A minibinder for a bacterial N-acetylglutamate synthase

The surface this binder covers on a bacterial N-acetylglutamate synthase of the GNAT family is made of a partly acidic strand, neighboring loops and helices rich in aromatic side chains. The binder is a helical protein of 92 residues. All structures and outcomes here are computed, so each change in binding is a prediction rather than a measurement.

Target sequence: MSKIEIRKGQIGDLPQVLELVKELAEYERAAHEVENTVEQMEIDGFGANPIFGFFVAEQENKIVGISLYYYRYSTWKGKVLYLEDIIVTEKMRGQNIGYQLFERTIQHAKDEGCKRMTWQVLEWNEPALNFYRKFGAQFDPEWVNGILTFS

Starting binder: SSADFREEGLSREEKRAELLEMLSEIAGDIASREELEEVAEFLAENPEAMQAFLNRYDDYVLEFARSSIETAQEAYNALYQYAFDAYEEARR

Predicted complex (target, then binder):
């Protein structure tokens, strides 16, 4: 089996990153919900004011997984890393790639001086909740998401 | 390191109980308790099969943590089927 390398994402990775995002969206029967583009991701991730970063899992020059994050500012805790997505291509699941991406993102948050790493998981999803609890994660279901949509 | 139970010094009986809980969470609505117990026992007795299942389990829960209930359940059913297929193969 060829070696899997976890590394910091680069601008040239973005076409394959978007393909992984679409793969997951298609699995969820929501491919039409993906409105982002490689061009927009280049601007948002690598432009003058980057607002997200990511790690890739690479095998033989092909990206087989990603961990995508950005930062929130807590008025109590300062810079906090928010984990947006971990995605592993279907054929590569079961090789501990998602776990390696998760661990790499934790280490990155620590290296950046973040006091917390936060993410969301649906409250009914007991397998995921129990997985995260083994890392010592705590969950607070009191907050709801507010959304205004602009066109 | 993480509290991953596959790296702990758990007995076979303790591993079986944890595996049964995991299998019940992903497939309790599609498999009988008896079947889940048989698959859990198989995994607990077969370290390579157990490790392959645990690696897949971790990737699946991380991948589908924010998915809709329908999508996550379909993924968890497929994850269970992977374990069940390994159990069935060993019985031939």
């Amino acid at each position: 089996m060829s070696k899997i390398e976890i590394r910091k994402g680069q601008i040239g990775d973005l076409p394959q990153v978007l393909e992984l995002v679409k793969e997951l969206a298609e699995y969820e029967r929501a491919a039409h919900e993906v409105e982002n583009t490689v061009e927009q991701m280049e601007i948002d991730g690598f432009g003058a004011n980057p607002i997200f970063g990511f790690f890739v899992a690479e095998q033989e020059n092909k990206i087989v997984g990603i961990s995508l994050y950005y930062y929130r500012y807590s008025t109590w805790k300062g810079k906090v890393l928010y984990l947006e997505d971990i995605i592993v291509t279907e054929k590569m699941r079961g090789q501990n790639i998602g776990y390696q991406l998760f661990e790499r993102t934790i280490q990155h948050a620590k290296d950046e001086g973040c006091k917390r790493m936060t993410w969301q998981v649906l409250e009914w999803n007991e397998p995921a909740l129990n997985f995260y609890r083994k890392f010592g994660a705590q969950f607070d279901p009191e907050w709801v998401n507010g959304i205004l949509t602009f066109s | 390191s993480s509290a991953d139970f596959r790296e702990e010094g758990l007995s076979r009986e303790e591993k079986r109980a944890e595996l049964l809980e995991m299998l019940s969470e992903i497939a309790g609505d599609i498999a009988s308790r008896e079947e889940l117990e048989e698959v859990a026992e198989f995994l607990a007795e077969n370290p390579e099969a157990m490790q392959a299942f645990l690696n897949r389990y971790d990737d699946y829960v991380l991948e589908f943590a924010r998915s809709s209930i329908e999508t996550a359940q379909e993924a968890y059913n497929a994850l269970y089927q992977y374990a069940f297929d390994a159990y069935e193969e060993a019985r031939r």

The starting binder is the initial running best. The first variant combines the swaps D59L, A72F and Y76K. In binder helix 3, Asp59 hydrogen-bonds to the target backbone from Gly94 to Gly98. In helix 4, Ala72 touches target Trp124, and Tyr76 meets target Asn125 and Pro127. The variant ranks worse and cannot be placed reliably on the target. Leucine's inability to make aspartate's hydrogen bonds is a plausible cause, though no swap is isolated.

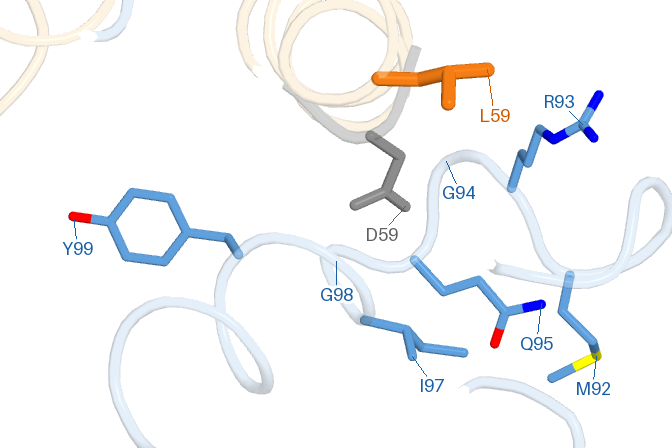
D59L laid onto the earlier pose near target Arg93, Gly94 and Gly98, with the old side chain gray, the new one orange and target residues blue. Only one of the repeated predictions is pictured each time, with dashes for its possible hydrogen bonds; the text goes by what most predictions agree on, which may be fewer bonds.

E70K reverses the charge of a helix 4 glutamate that has no lasting target contact. The swap is computed to be unfavorable, and the binder's placement becomes uncertain. The contacts do not explain why.

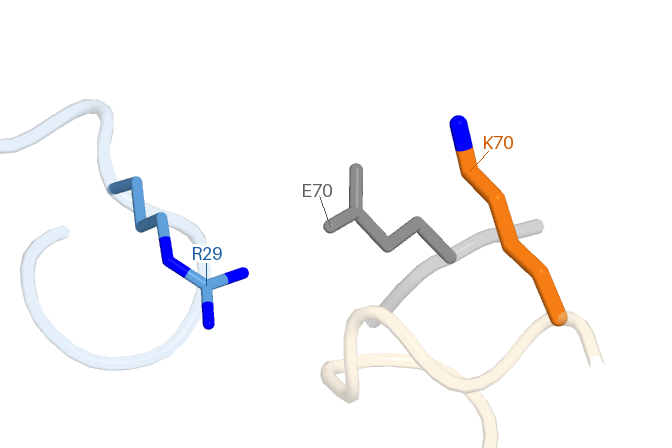
E70K laid onto the earlier pose, with target Arg29.

E63T alters helix 3, where Glu63 lies against target Leu24 and Ile87, forms a salt bridge with Arg93 and hydrogen-bonds to the Val88 backbone. This variant ranks far better and becomes the running best. Thr63 keeps the Ile87 contact and the Val88 bond but gives up Leu24 and Arg93, while binder Asp59 settles against target Val88 and Arg93. A short, branched side chain probably fits beside the strand well enough to outweigh the lost salt bridge.

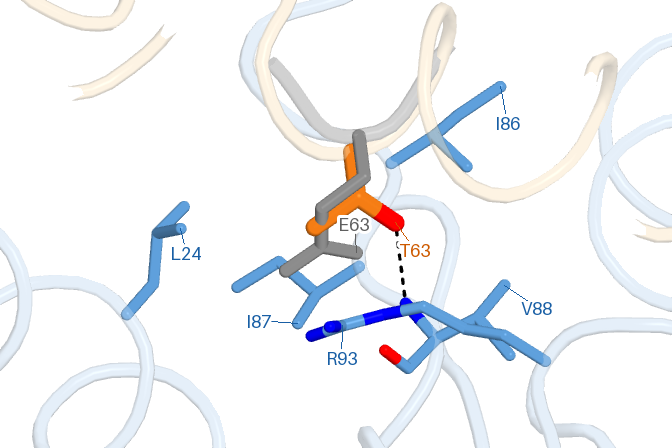
E63T with target Leu24, Ile87, Val88 and Arg93.

A3L enlarges an alanine in the binder's N-terminal loop that makes no consistent target contact. The result is computed to be neutral, and the swap is not kept. Leu3 only grazes target Tyr99, apparently burying too little surface to matter.

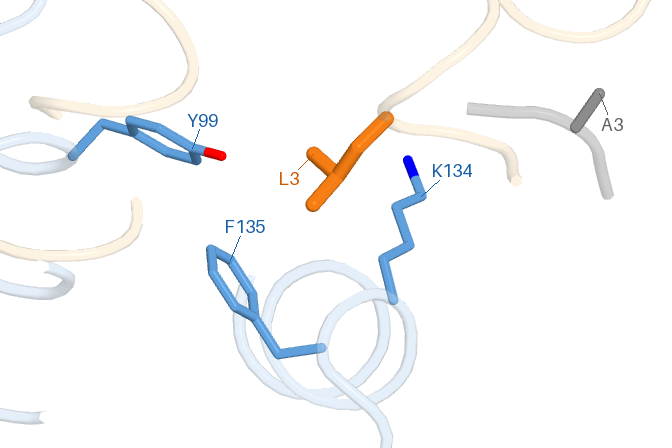
A3L with target Tyr99, Lys134 and Phe135, the old binder laid onto the new pose.

N55F, D58I and D59T all fall in helix 3. Asn55 touches target Gly94, Asp58 touches target Phe131, and Asp59 bonds to the backbone of target Gly94, Gln95, Ile97 and Gly98. The combination ranks worse. Phe55 and Ile58 reach more of the target, but Thr59 makes none of those backbone bonds. The added nonpolar contact seems a poor trade for a carboxylate, which is well suited to accepting hydrogen bonds from backbone amides at the start of a helix.

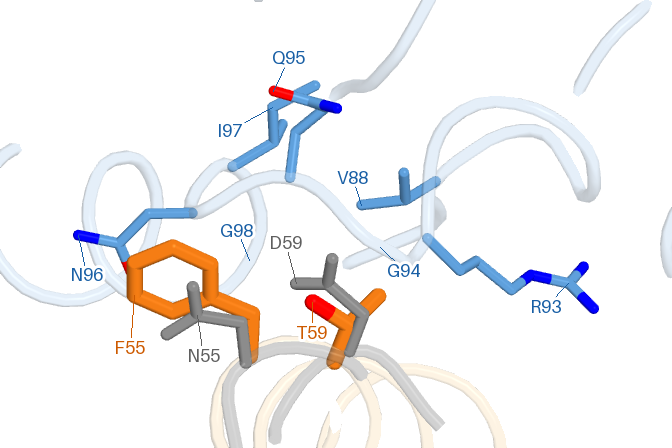
D59T and N55F with target Val88 and Arg93 through Gly98.

Another variant joins R6S, F64L and S68G. Loop residue Arg6 has no regular partner, Phe64 at the end of helix 3 rests among target Leu24, Tyr27 and Arg93, and loop residue Ser68 bonds to target Glu28 through both side chain and backbone. It ranks about level, leaving the running best in place. Leu64 still meets Tyr27 and keeps a backbone bond to target Asn125, while Gly68 keeps the backbone bond to Glu28. These contacts may suffice, or gains elsewhere may offset the losses.

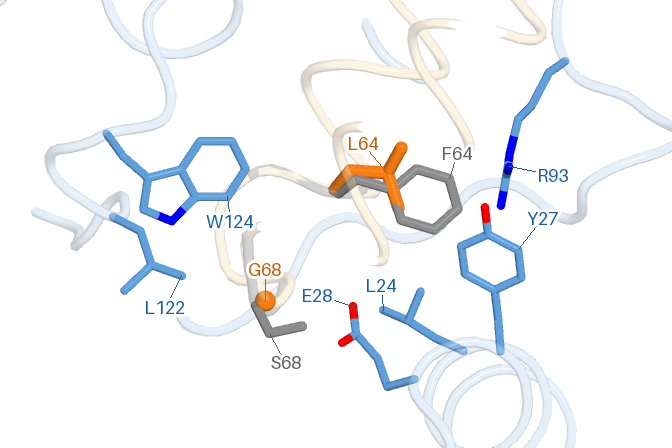
F64L and S68G with target Leu24, Tyr27, Glu28 and Arg93.

R66V, S68K and I69L change the loop after helix 3 and the start of helix 4. Arg66 forms salt bridges with target Glu84 and Asp85, Ser68 bonds to target Glu28, and Ile69 leans on target Trp124. The set is computed to be strongly unfavorable, and no dependable bound arrangement emerges. Removing the positive charge that faces the acidic strand is a likely cause, although the other swaps may contribute.

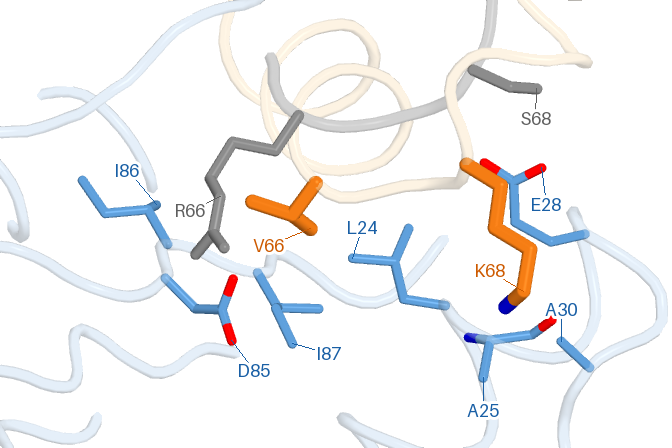
R66V and S68K laid onto the earlier pose, with target Leu24, Glu28, Asp85 and Ile87.

E25D, D59L and L62F come together. Glu25 in helix 1 hydrogen-bonds to target Asn130, Asp59 holds the target backbone around Gly94, and Leu62 in helix 3 fills a pocket of target Ile86, Gly98, Phe102, Phe131 and Tyr132. The variant ranks far worse, with a pose too uncertain to interpret. Phenylalanine may crowd the pocket, but the loss of Asp59 could also account for the result.

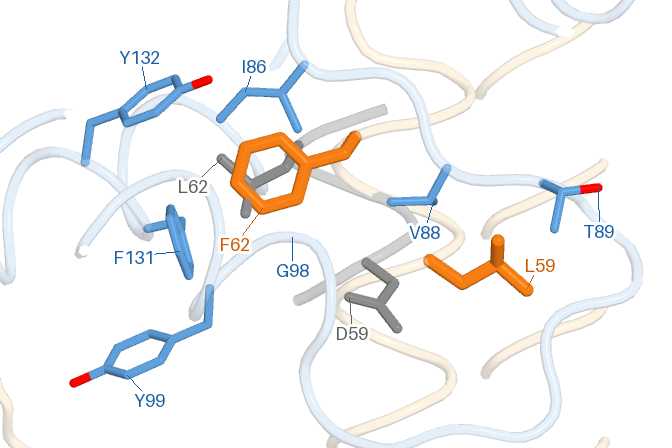
L62F and D59L with target Ile86, Val88, Gly98, Phe131 and Tyr132.

F64I replaces only the binder ring that touches target Leu24, Tyr27 and Arg93. It is computed to be unfavorable. Ile64 loses those contacts and merely brushes target Asn125. Since leucine still reaches Tyr27 from here, the trouble is probably shape: isoleucine branches next to the backbone and directs its bulk differently.

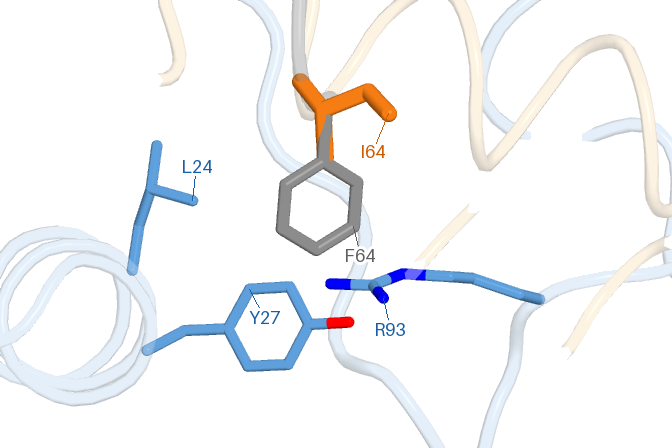
F64I with target Leu24, Tyr27 and Arg93.

T63Q is combined with I69P and T71V. Thr63 meets target Ile87 and Val88, Ile69 touches target Trp124, and Thr71 in helix 4 both touches and hydrogen-bonds to target Tyr27 and Glu28. This variant ranks worse. Gln63 keeps the Val88 bond and adds target Leu24, Pro69 stays on Trp124, and Val71 keeps its neighbors without the hydrogen bonds. Binder Asp59, however, loses contact with target Val88 and Arg93, suggesting that a long residue at 63 disturbs the fit. Proline may also carry a cost.

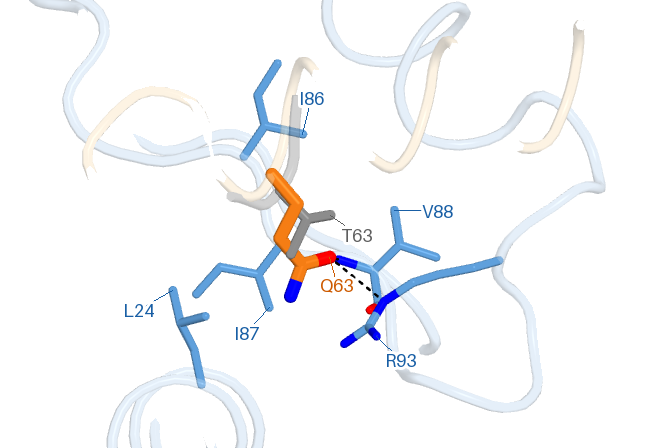
T63Q with target Leu24, Ile87, Val88 and Arg93.

T63V trades a hydroxyl for a methyl in the threonine that touches target Ile87 and bonds to the Val88 backbone. The ranking is essentially unchanged, so threonine stays. Val63 loses the hydrogen bond but nestles against target Leu24, Ile87 and Val88. Compact shape appears to matter more here than the hydroxyl.

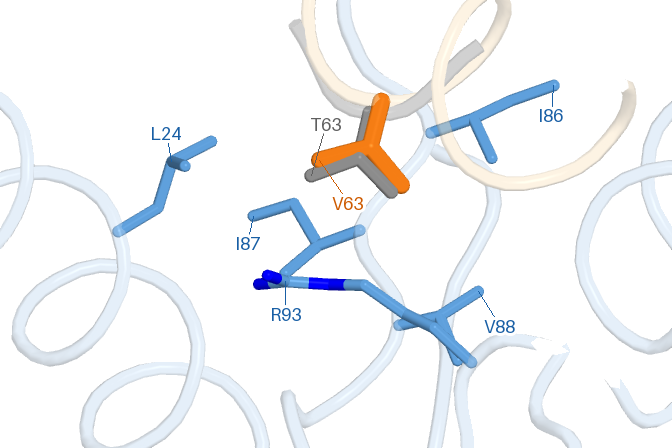
T63V with target Leu24, Ile87, Val88 and Arg93.

I69W puts a large aromatic ring where binder Ile69 meets target Trp124. The swap is computed to be neutral and is set aside. Trp69 touches the same partner and finds no other, so the extra bulk seems to add little.

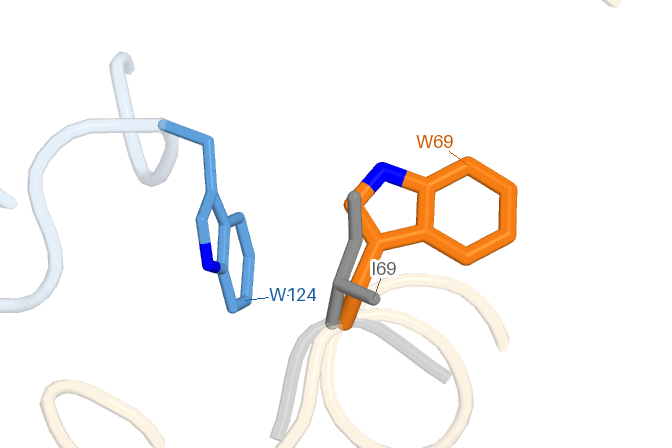
I69W with target Trp124.

R66K changes the loop arginine that pairs with target Glu84 and Asp85 and bonds to the Glu84 backbone. It ranks better and joins E63T in the running best. Lys66 preserves the salt bridges and the backbone bond. Elsewhere, binder Ser1 and Asp4 reach target Lys134, Asp4 through a salt bridge. The smaller charged group may suit the acidic site, though the local contacts do not clearly explain the gain.

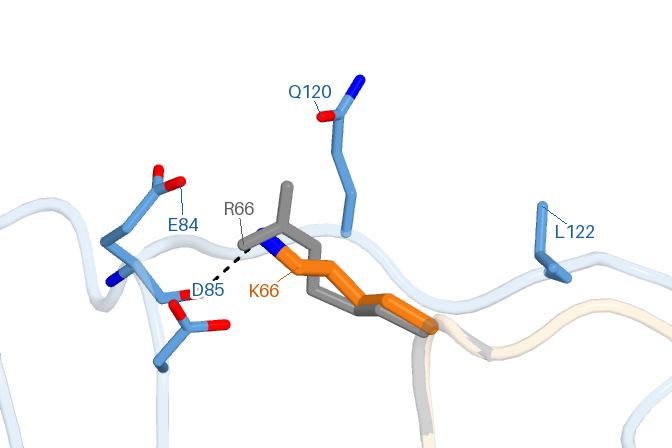
R66K with target Glu84, Asp85, Gln120 and Leu122.

D4F, T63E and I69L replace the aspartate paired with target Lys134, the threonine beside target Ile87 and Val88, and the isoleucine on target Trp124. Together they are computed to be unfavorable. Phe4 lies against target Phe131 and Lys134 without a salt bridge, and Leu69 keeps Trp124. Glu63 regains its bridge to target Arg93, while binder Asp59 loses target Val88. The earlier single swap at 63 makes glutamate the leading suspect.

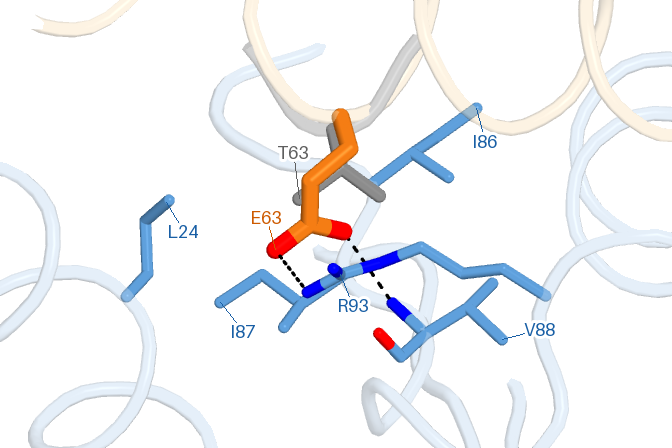
T63E with target Leu24, Ile87, Val88 and Arg93.

In the variant with A3R, Y57L and D59V, the outgoing Ala3 and helix 3 residue Tyr57 only skim target Phe135 and Pro127, respectively, whereas Asp59 bonds to the target backbone around Gly94. It ranks far worse. Arg3 reaches target Tyr99, Leu57 has no stable partner, and Val59 touches target Val88 and Arg93 but forms no hydrogen bonds there. Losing Asp59 is again the likeliest explanation, though it is never replaced alone.

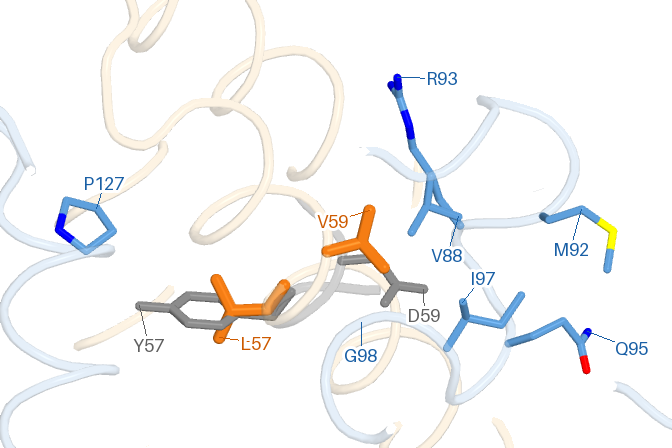
D59V and Y57L with target Val88, Arg93, Gln95, Gly98 and Pro127.

A3L, I69R and T71V act where Ala3 lightly touches target Phe135, Ile69 meets target Trp124, and Thr71 sits against target Tyr27 and Glu28. The combination is computed to be favorable, and all three swaps enter the running best. Leu3 contacts target Lys134 as binder Asp4 lets go of it, while Arg69 and Val71 keep their predecessors' partners. Arginine may form a cation–pi interaction with Trp124, and valine may suit the Tyr27 ring, but no single swap can be credited.

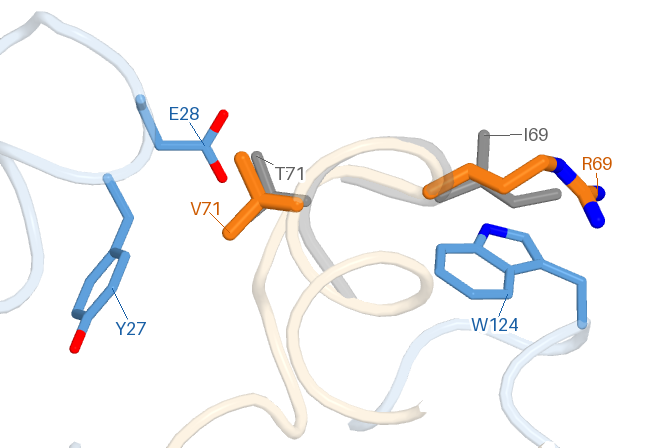
T71V and I69R with target Tyr27, Glu28 and Trp124.

V71A trims the helix 4 valine lying against target Tyr27 and Glu28. The variant ranks worse, so valine stays. Ala71 still touches both residues but probably covers less of their surface.

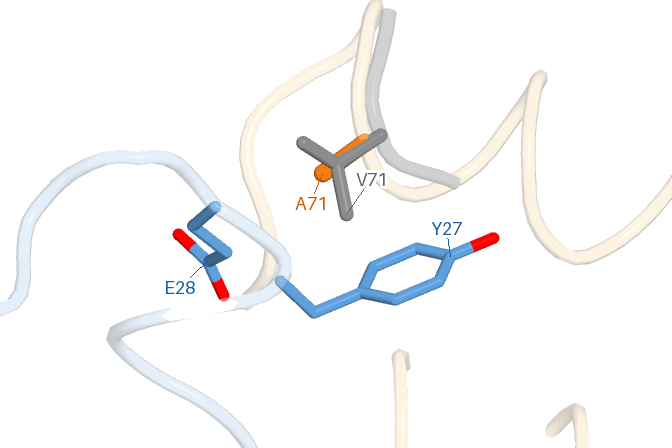
V71A with target Tyr27 and Glu28.

The best design overall carries A3L, E63T, R66K, I69R and T71V. It ranks far better than the start, and its interface is predicted with confidence.

Final binder: SSLDFREEGLSREEKRAELLEMLSEIAGDIASREELEEVAEFLAENPEAMQAFLNRYDDYVLTFAKSSREVAQEAYNALYQYAFDAYEEARR

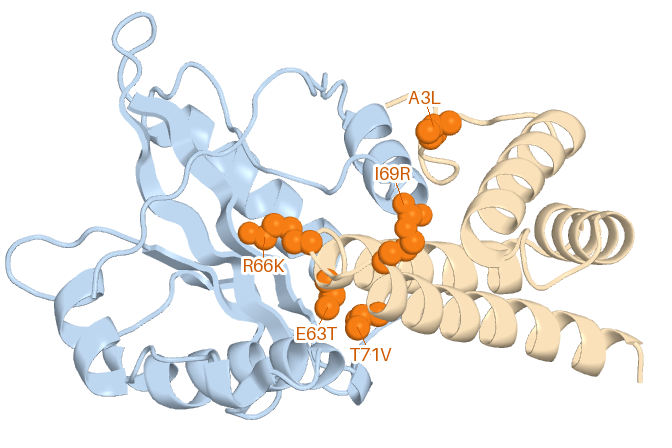
The whole final complex, with the target pale blue, the binder pale orange and side chains that differ from the start as orange spheres.

The predictions favor an interface carried by binder helix 3 and the loop after it. They point to aspartate at 59 for the target backbone around Gly94 to Gly98, compact threonine or valine at 63 beside target Ile87, and a positive charge at 66, preferably lysine, for target Glu84 and Asp85. Leucine at 62 fills the aromatic pocket, though its only replacement comes mixed with other swaps. Position 64 suits phenylalanine, or perhaps leucine, against target Tyr27.

In helix 4, the predictions prefer valine to alanine at 71 and accept varied side chains at 69 against target Trp124, with binder Arg69 and Leu3 showing a benefit only in combination with Val71. They argue against uncharged residues at 59 or 66, long side chains at 63, isoleucine at 64 and, for reasons the contacts leave open, lysine at 70.